# Fitting a Nanobody to a DUF982 Domain

How can a binder cover greasy side chains while satisfying the charges beside them? That was the problem posed by a DUF982 domain-containing protein from an unclassified Mesorhizobium, whose largely helical site mixed isoleucines and valines with arginines and acidic residues.

Target sequence: MSERTFESPVFVRAAEGLIQEIACLEDAFDFLDEWPSHRRRIIYETAKRACCRAFDGSVPLQVARDAFAGFARSVKILEDVTTAMPWMAGAKMGQTGGVAA

Starting nanobody: QVQLVESGGGLVQAGGSLRLSCAASGFTGPPPSPWWYRQAPGKEREWVAAIISLIGKDWYADSVKGRFTISRDNAKNTVYLQMNSLKPEDTAVYYCNVEVSGPGDTLDDYWGQGTQVTVSA

Structure prediction before any mutation:
């Protein structure tokens, strides 16, 4: 298991409507490396910077996670499971049919 | 030509405050927000604060959290670091930095000259 695992994954919308889980720095780097170079604007640069700094240990992983999520939101690929399933936004489902808190 | 210029450093007693500025110029488009770093004598440079204005987020090193605040004035292309409750451990040269993609997927670093902050007991 990677020591560079995010506290919570970022979900992004891949081609053809598939959802891709970005759970660690390695996943984020793989995604960013495949992003088309003509679409690498300031928010892409900032996300790559944050991931690189987290990789070398100079900033916390949370900075990288937040920056990547911000990039994904800015380019309209962020998939927020709570937004897509709003009945779950205020509750935690720990059992077979949990009660909203 | 790209330039980052820090200012606002000085000598202050412990518990005091200073406000640093980082003025950015020479970029051909809107620049990424500079981030703040510092380097104490005999130590490696360390990150202090980051801001991503486009997503409304800022972050701080644990050693300065709650005491330092980073902010940006887009009209002036200037980033600030408000430093409150200063401690002798905050003594360092403070730098601002911008990184942008260069050729071949490299990150090109731009650093300012630094501004000295000295906190006396």
């Amino acid at each position: 298991m990677s020591e560079r695992t995010f506290e919570s994954p970022v979900f992004v919308r891949a081609a053809e409507g598939l959802i891709q889980e970005i759970a660690c720095l390695e996943d984020a780097f793989d995604f960013l490396d495949e992003w088309p170079s003509h679409r690498r604007r300031i928010i892409y640069e900032t996300a790559k910077r944050a991931c690189c700094r987290a990789f070398d240990g100079s900033v916390p992983l949370q900075v990288a996670r937040d920056a990547f999520a911000g990039f994904a939101r800015s380019v309209k690929i962020l998939e927020d499971v709570t937004t897509a399933m709003p009945w779950m936004a205020g509750a935690k489902m720990g059992q077979t049919g949990g009660v909203a808190a | 030509q790209v330039q980052l210029v820090e200012s606002g450093g000085g000598l202050v007693q412990a518990g005091g405050s200073l406000r640093l500025s980082c003025a950015a110029s020479g970029f051909t488009g809107p620049p990424p927000s500079p981030w703040w770093y510092r380097q104490a004598p005999g130590k490696e440079r360390e990150w202090v604060a980051a801001i991503i204005s486009l997503i409304g987020k800022d972050w701080y090193a644990d050693s300065v959290k709650g005491r330092f605040t980073i902010s940006r004035d887009n009209a002036k292309n200037t980033v600030y670091l408000q430093m409150n409750s200063l401690k002798p451990e905050d003594t360092a040269v403070y730098y601002c930095n911008v990184e942008v993609s260069g050729p071949g997927d490299t990150l090109d670093d731009y650093w300012g000259q630094g501004t000295q902050v000295t906190v006396s007991a």

Structures and outcomes alike were computed, not measured, with each effect reflecting a model's assessment of the interface. Numbering runs sequentially along each chain rather than following an antibody scheme. Every round swapped nanobody residues in the best design so far.

## Round 1: P31L and D105L

Pro31 in CDR1 had no consistent partner, while Asp105 in CDR3 formed a salt bridge with the target's Arg40. Predicted binding was weaker, and both swaps were dropped. Leu31 only grazed the target's Ile42, and Leu105 its Phe29 and Cys52, perhaps too little to repay the lost charge pair.

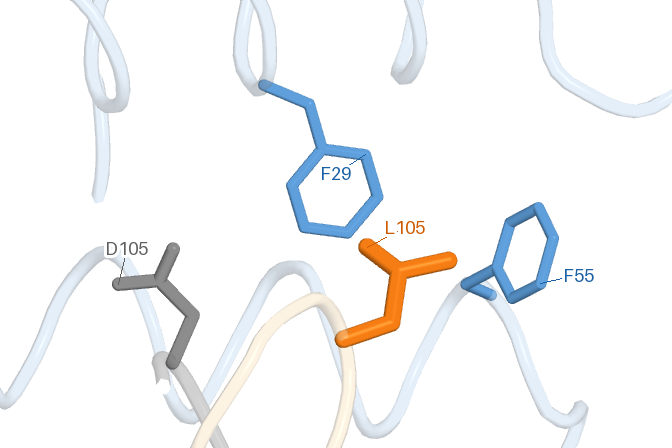
D105L near the target's Phe29 and Phe55, with the old binder laid onto the new pose (old side chain gray, new orange, target blue). Dashes in these pictures mark polar contacts in a single prediction; the text counts only contacts that most of the models share.

## Round 2: S101A

Ser101 in CDR3 made a hydrogen bond to the target's Glu45. The swap was predicted to be neutral and was not kept. Alanine rested against the same glutamate, suggesting that the hydroxyl was dispensable.

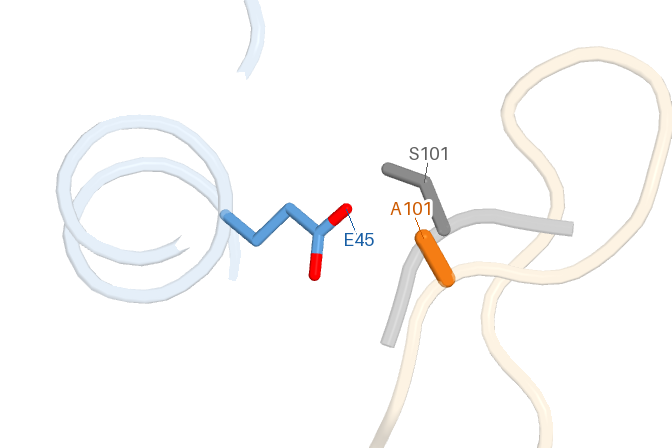
S101A beside the target's Glu45.

## Round 3: W35F and L54Y

Trp35 in CDR1 lay against the target's Arg49, Ala50 and Arg53, and Leu54 in CDR2 against its Ile42 and Ile43. Predicted binding was far weaker, with no reliable placement of the nanobody. Either a smaller ring at 35 or a bulkier residue at 54 could have spoiled the fit.

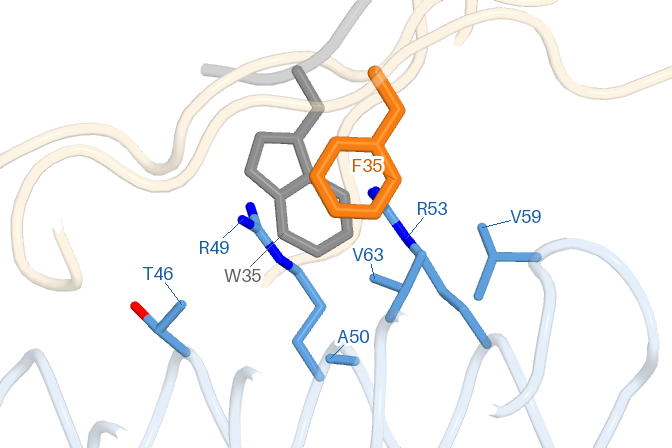
W35F among the target's Thr46, Arg49, Ala50, Arg53, Val59 and Val63.

## Round 4: P32V

Pro32 in CDR1 rested on the target's Ile42. Predicted binding became much stronger, making this the best design so far. Valine merely brushed the target's Ile42 and Thr46, but elsewhere Trp35 gained contact with the target's Val63, Ser101 with its Ile42, and Asp105 a salt bridge with its Arg41. Removing proline's backbone constraint may have let the nanobody settle more closely.

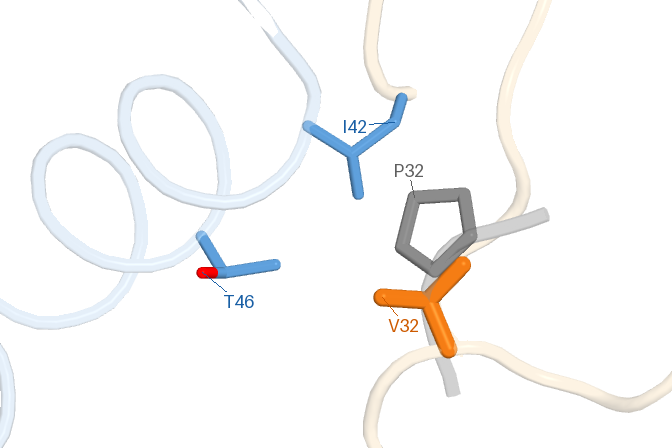
P32V beside the target's Ile42 and Thr46.

## Round 5: I52Y and S101P

Ile52 in CDR2 sat on the target's Thr46, and Ser101 on its Ile42. The pair was predicted to be strongly deleterious and was discarded. No dependable pose emerged, leaving the effects of the larger ring and the stiffer loop unresolved.

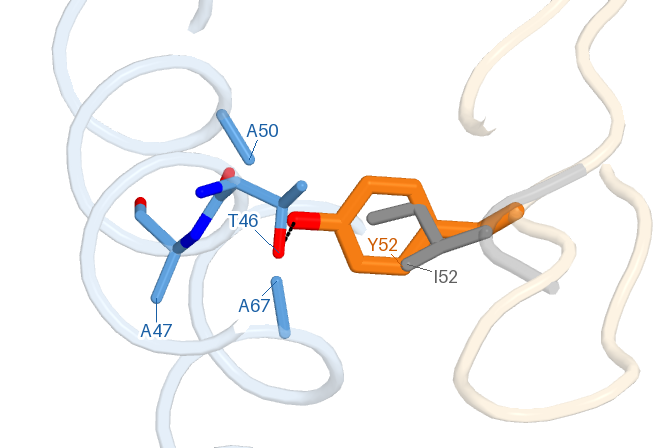
I52Y near the target's Thr46, Ala47, Ala50 and Ala67.

## Round 6: P31S, I52Y and D109E

Pro31 lacked a steady contact, Ile52 touched the target's Thr46, and Asp109 in CDR3 paired with its Arg49. Predicted binding fell sharply, and the complex could not be modelled with confidence. Tyr52, shared with the previous round, was a suspect but had not been isolated.

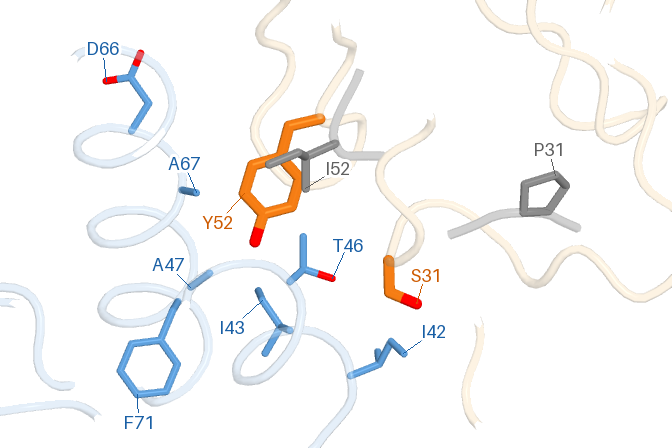
I52Y and P31S with the target's Ile42, Ile43, Thr46, Ala47, Asp66, Ala67 and Phe71.

## Round 7: I52Y

Here only Ile52, the neighbor of the target's Thr46, was replaced. This was predicted to be highly deleterious. Tyrosine contacted the target's Thr46 and Ala67, while Asp105 lost its bridge to the target's Arg41. The contacts hardly explained so large a loss, though the ring may have been awkward among these particular loops. Isoleucine stayed.

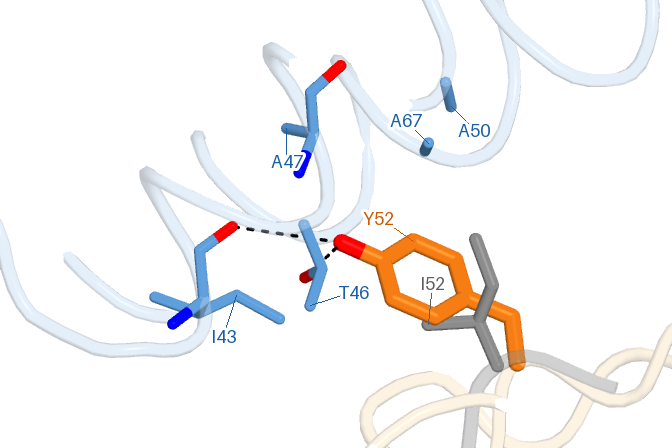
I52Y near the target's Ile43, Thr46, Ala47, Ala50 and Ala67.

## Round 8: L54S, I55F and S101V

In CDR2, Leu54 covered the target's Ile42 and Ile43, and Ile55 its Gly70; Ser101 also touched the target's Ile42. Predicted binding was much weaker, without a trustworthy pose. Losing leucine's hydrophobic cover was one plausible cause, although any of the swaps could have contributed.

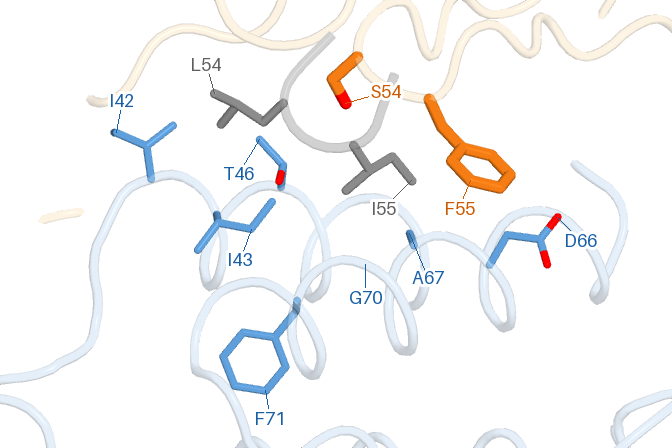
I55F and L54S, laid onto the earlier design's pose, with the target's Ile42, Ile43, Thr46, Asp66, Ala67, Gly70 and Phe71.

## Round 9: S33I and S101P

Ser33 in CDR1 scarcely reached the target's Thr46, while Ser101 lay on its Ile42. Together the swaps were predicted to be beneficial, and both were carried forward.

Ile33 nestled against the target's Thr46 and Arg49, whereas Pro101 only skimmed its Ile42. Ile55 gained the target's Ala67 and Asp109 a bridge to its Arg53, though Asp105 lost its bridge to the target's Arg41. Isoleucine plausibly suited threonine's methyl group and arginine's hydrocarbon stem, but neither swap was tested alone.

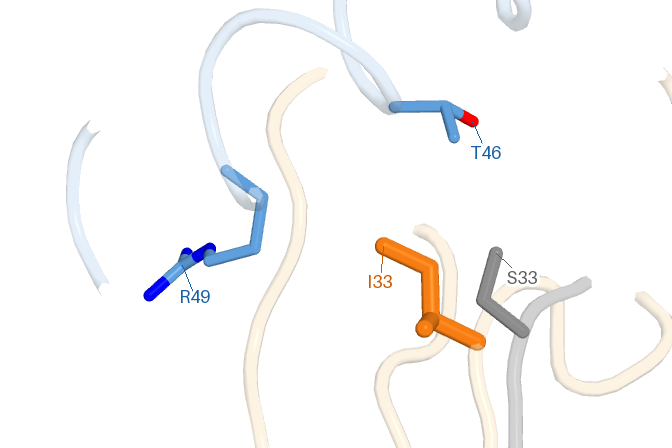
S33I beside the target's Thr46 and Arg49.

## Round 10: W35D

Trp35 now spanned the target's Arg53, Val59 and Val63. Predicted binding was far weaker, and no convincing pose remained. Despite the nearby arginine, a small carboxylate probably could not replace a broad ring covering two valines.

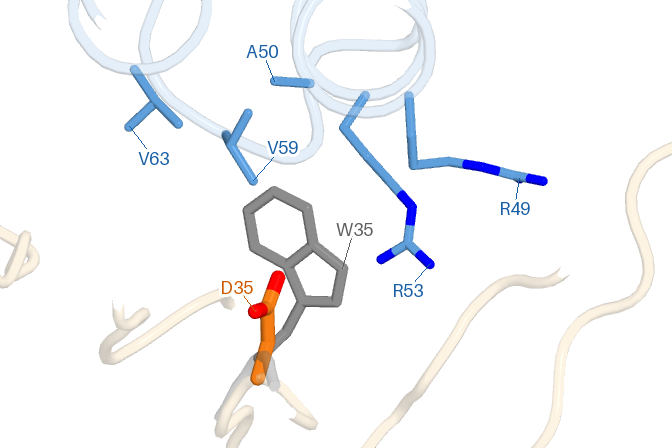
W35D, laid onto the earlier design's pose, with the target's Arg49, Ala50, Arg53, Val59 and Val63.

## Round 11: L107I

Leu107 in CDR3 leaned on the target's Glu45 and Arg49, with a backbone hydrogen bond to the latter. The swap was predicted to be deleterious and was set aside. Isoleucine kept only the packing against that arginine, and Ile55 lost the target's Ala67. Branching nearer the backbone may have fitted less well.

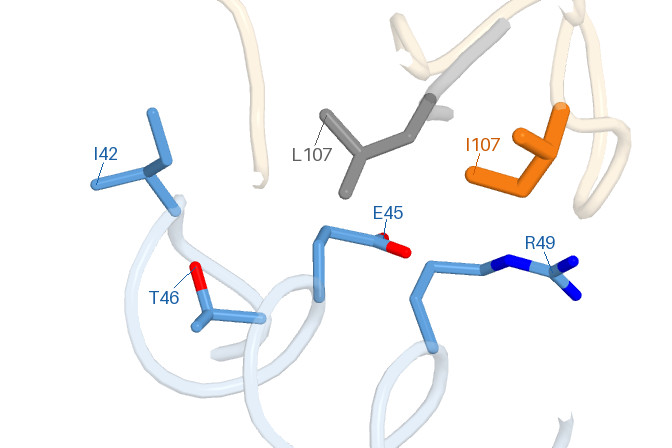
L107I near the target's Ile42, Glu45, Thr46 and Arg49.

## Round 12: I33V and D105E

Ile33 contacted the target's Thr46 and Arg49, while Asp105 just brushed its Glu45. Predicted binding weakened, so neither swap stayed. Val33 had no steady partner, and Glu105 approached the target's like-charged Asp33. The pose shifted, bringing Glu99 near the target's Asp56 and breaking the hydrogen bond from framework Tyr37 to its Arg53. Lost packing and charge repulsion may both have mattered.

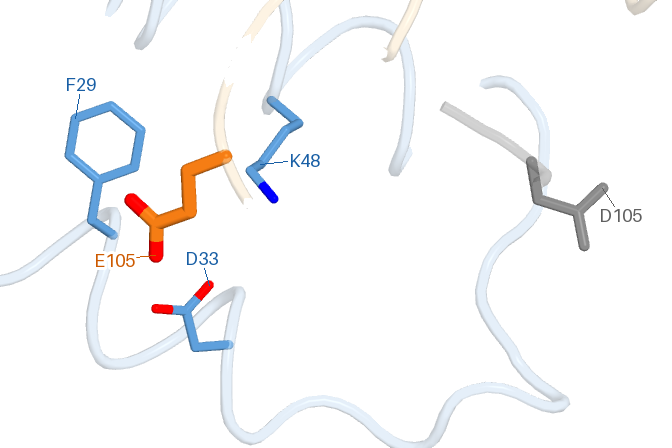
D105E near the target's Phe29, Asp33 and Lys48, with the old binder laid onto the new pose.

## Round 13: E99Y

Glu99 in CDR3 lay along the target's Arg49 and formed salt bridges with both it and Arg53. The variant had weaker predicted binding and was dropped. Tyrosine met the target's Cys52 and Arg53 and hydrogen-bonded to its Asp56, but Val32 and Ile33 lost their packing. The new contacts apparently could not compensate for a charge that engaged both arginines.

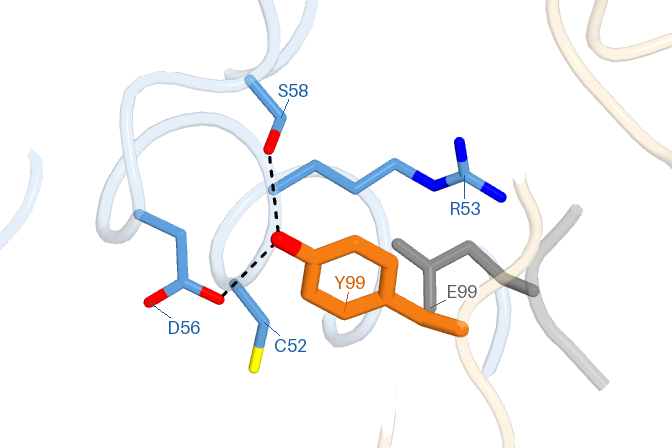
E99Y near the target's Cys52, Arg53, Asp56 and Ser58, with the old binder laid onto the new pose.

## Round 14: V32S, I52Y and D109E

Val32 touched the target's Ile42, Ile52 its Thr46, and Asp109 paired with its Arg53. Predicted binding was stronger, and this became the best design so far.

Ser32 hydrogen-bonded to the target's Thr46, against which both it and Tyr52 rested, and the longer Glu109 bridged the target's Arg49 and Arg53. Ile55 moved from the target's Ala67 to its Asp66, while Ile33's packing and Leu107's backbone bond to the target's Arg49 disappeared. No single swap could be credited. Given round 7, changes at 32, 33 or elsewhere may have accommodated tyrosine or outweighed its cost.

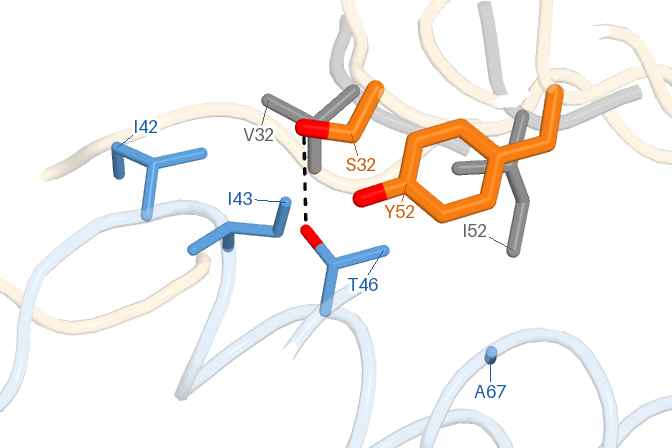
I52Y and V32S with the target's Ile42, Ile43, Thr46 and Ala67.

## Round 15: P31S and S53T

Neither Pro31 nor Ser53 in CDR2 had a regular target contact. Predicted binding was essentially unchanged, and the pair was not adopted. Ser31 reached the target's Ile42 and made a backbone hydrogen bond to its Thr46, while Thr53 stayed unengaged. Why the added contacts brought no gain was unclear.

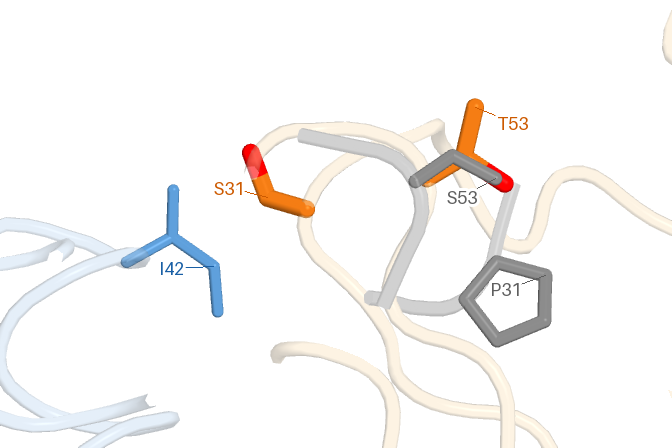
P31S and S53T with the target's Ile42, the old binder laid onto the new pose.

## Round 16: L54G, K57L and E99Q

Leu54 touched the target's Ile43, Lys57 in CDR2 its Asp66, and Glu99 bridged its Arg49 and Arg53. The combination was predicted to be severely deleterious, leaving the pose uncertain. It removed a hydrophobic contact and two complementary charges at once, so the likely causes could not be separated.

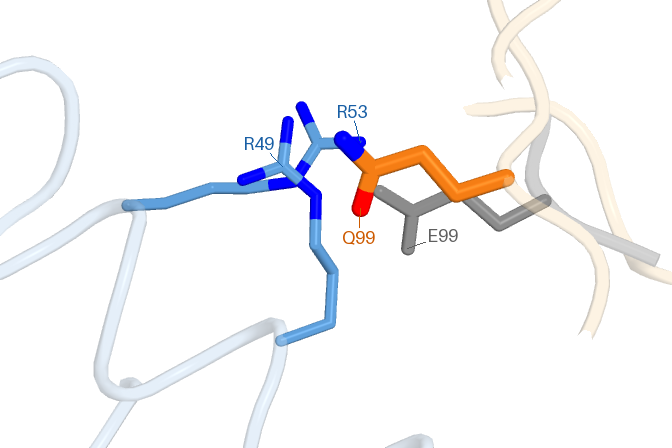
E99Q, laid onto the earlier design's pose, with the target's Arg49 and Arg53.

## Round 17: D105G

Asp105 made only glancing contact with the target's Arg40 and Glu45. The predicted effect was neutral, and aspartate stayed. Glycine still grazed that glutamate, suggesting that the side chain contributed little by this stage.

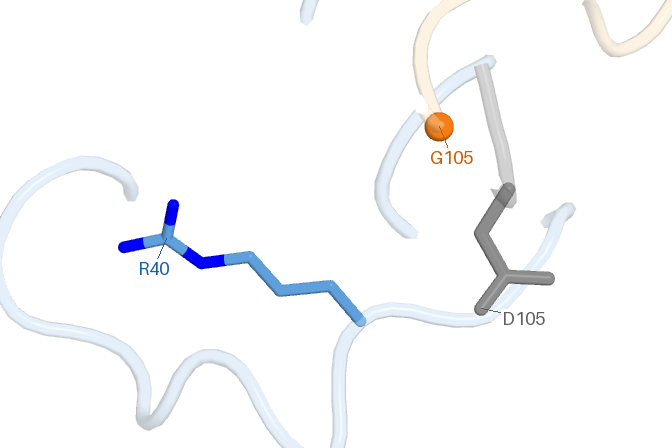
D105G near the target's Arg40.

## Round 18: Y52K and L107N

Tyr52 rested on the target's Thr46, and Leu107 on its Glu45. Predicted binding dropped steeply, with no credible pose. Both swaps put strongly polar groups at packing positions, and lysine added positive charge facing an arginine-bearing helix; either could have been costly.

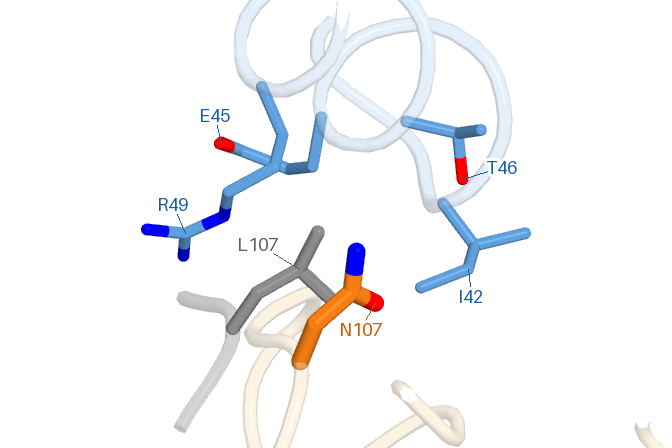
L107N near the target's Ile42, Glu45, Thr46 and Arg49.

## What the predictions favor

The best design overall came from round 14, carrying P32S, S33I, I52Y, S101P and D109E relative to the start. Its interface was modelled with confidence, and its predicted binding was far stronger than the starting nanobody's.

Final nanobody: QVQLVESGGGLVQAGGSLRLSCAASGFTGPPSIPWWYRQAPGKEREWVAAIYSLIGKDWYADSVKGRFTISRDNAKNTVYLQMNSLKPEDTAVYYCNVEVPGPGDTLDEYWGQGTQVTVSA

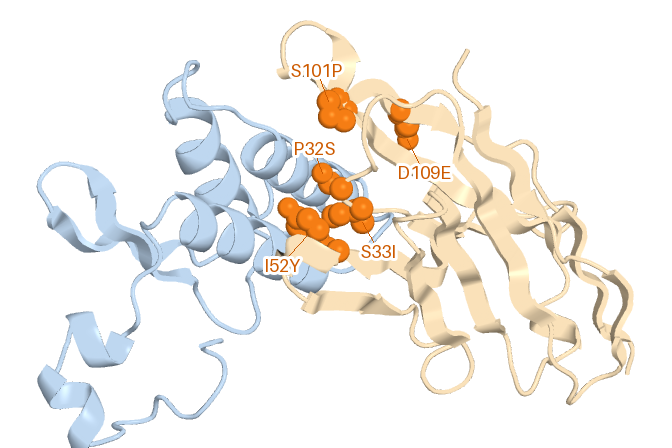
The final complex, with the target pale blue, the nanobody pale orange and side chains that differ from the start as orange spheres.

The predictions favored broad aromatic cover for the target's Val59, Pro60 and Val63, supplied by Trp35, Trp47 and Trp59, although only Trp35 was tested. The target's Arg49 and Arg53 were best met by carboxylates at nanobody positions 99 and 109, supported by hydrogen bonds from Tyr37 and Asn97 to the latter arginine.

Around the target's Thr46, the favored combination was a small hydrogen-bonding residue at 32, isoleucine at 33 and tyrosine at 52, the last only with suitable accompanying swaps. Leucines at 54 and 107 covered the target's Ile43 and Glu45, while nanobody positions 101 and 105 tolerated some variation.

The predictions argued against proline at 32, an uncharged residue at 99 and isoleucine at 107, against shrinking Trp35, and, less certainly, against replacing Leu54 or bringing acidic side chains near the target's aspartates.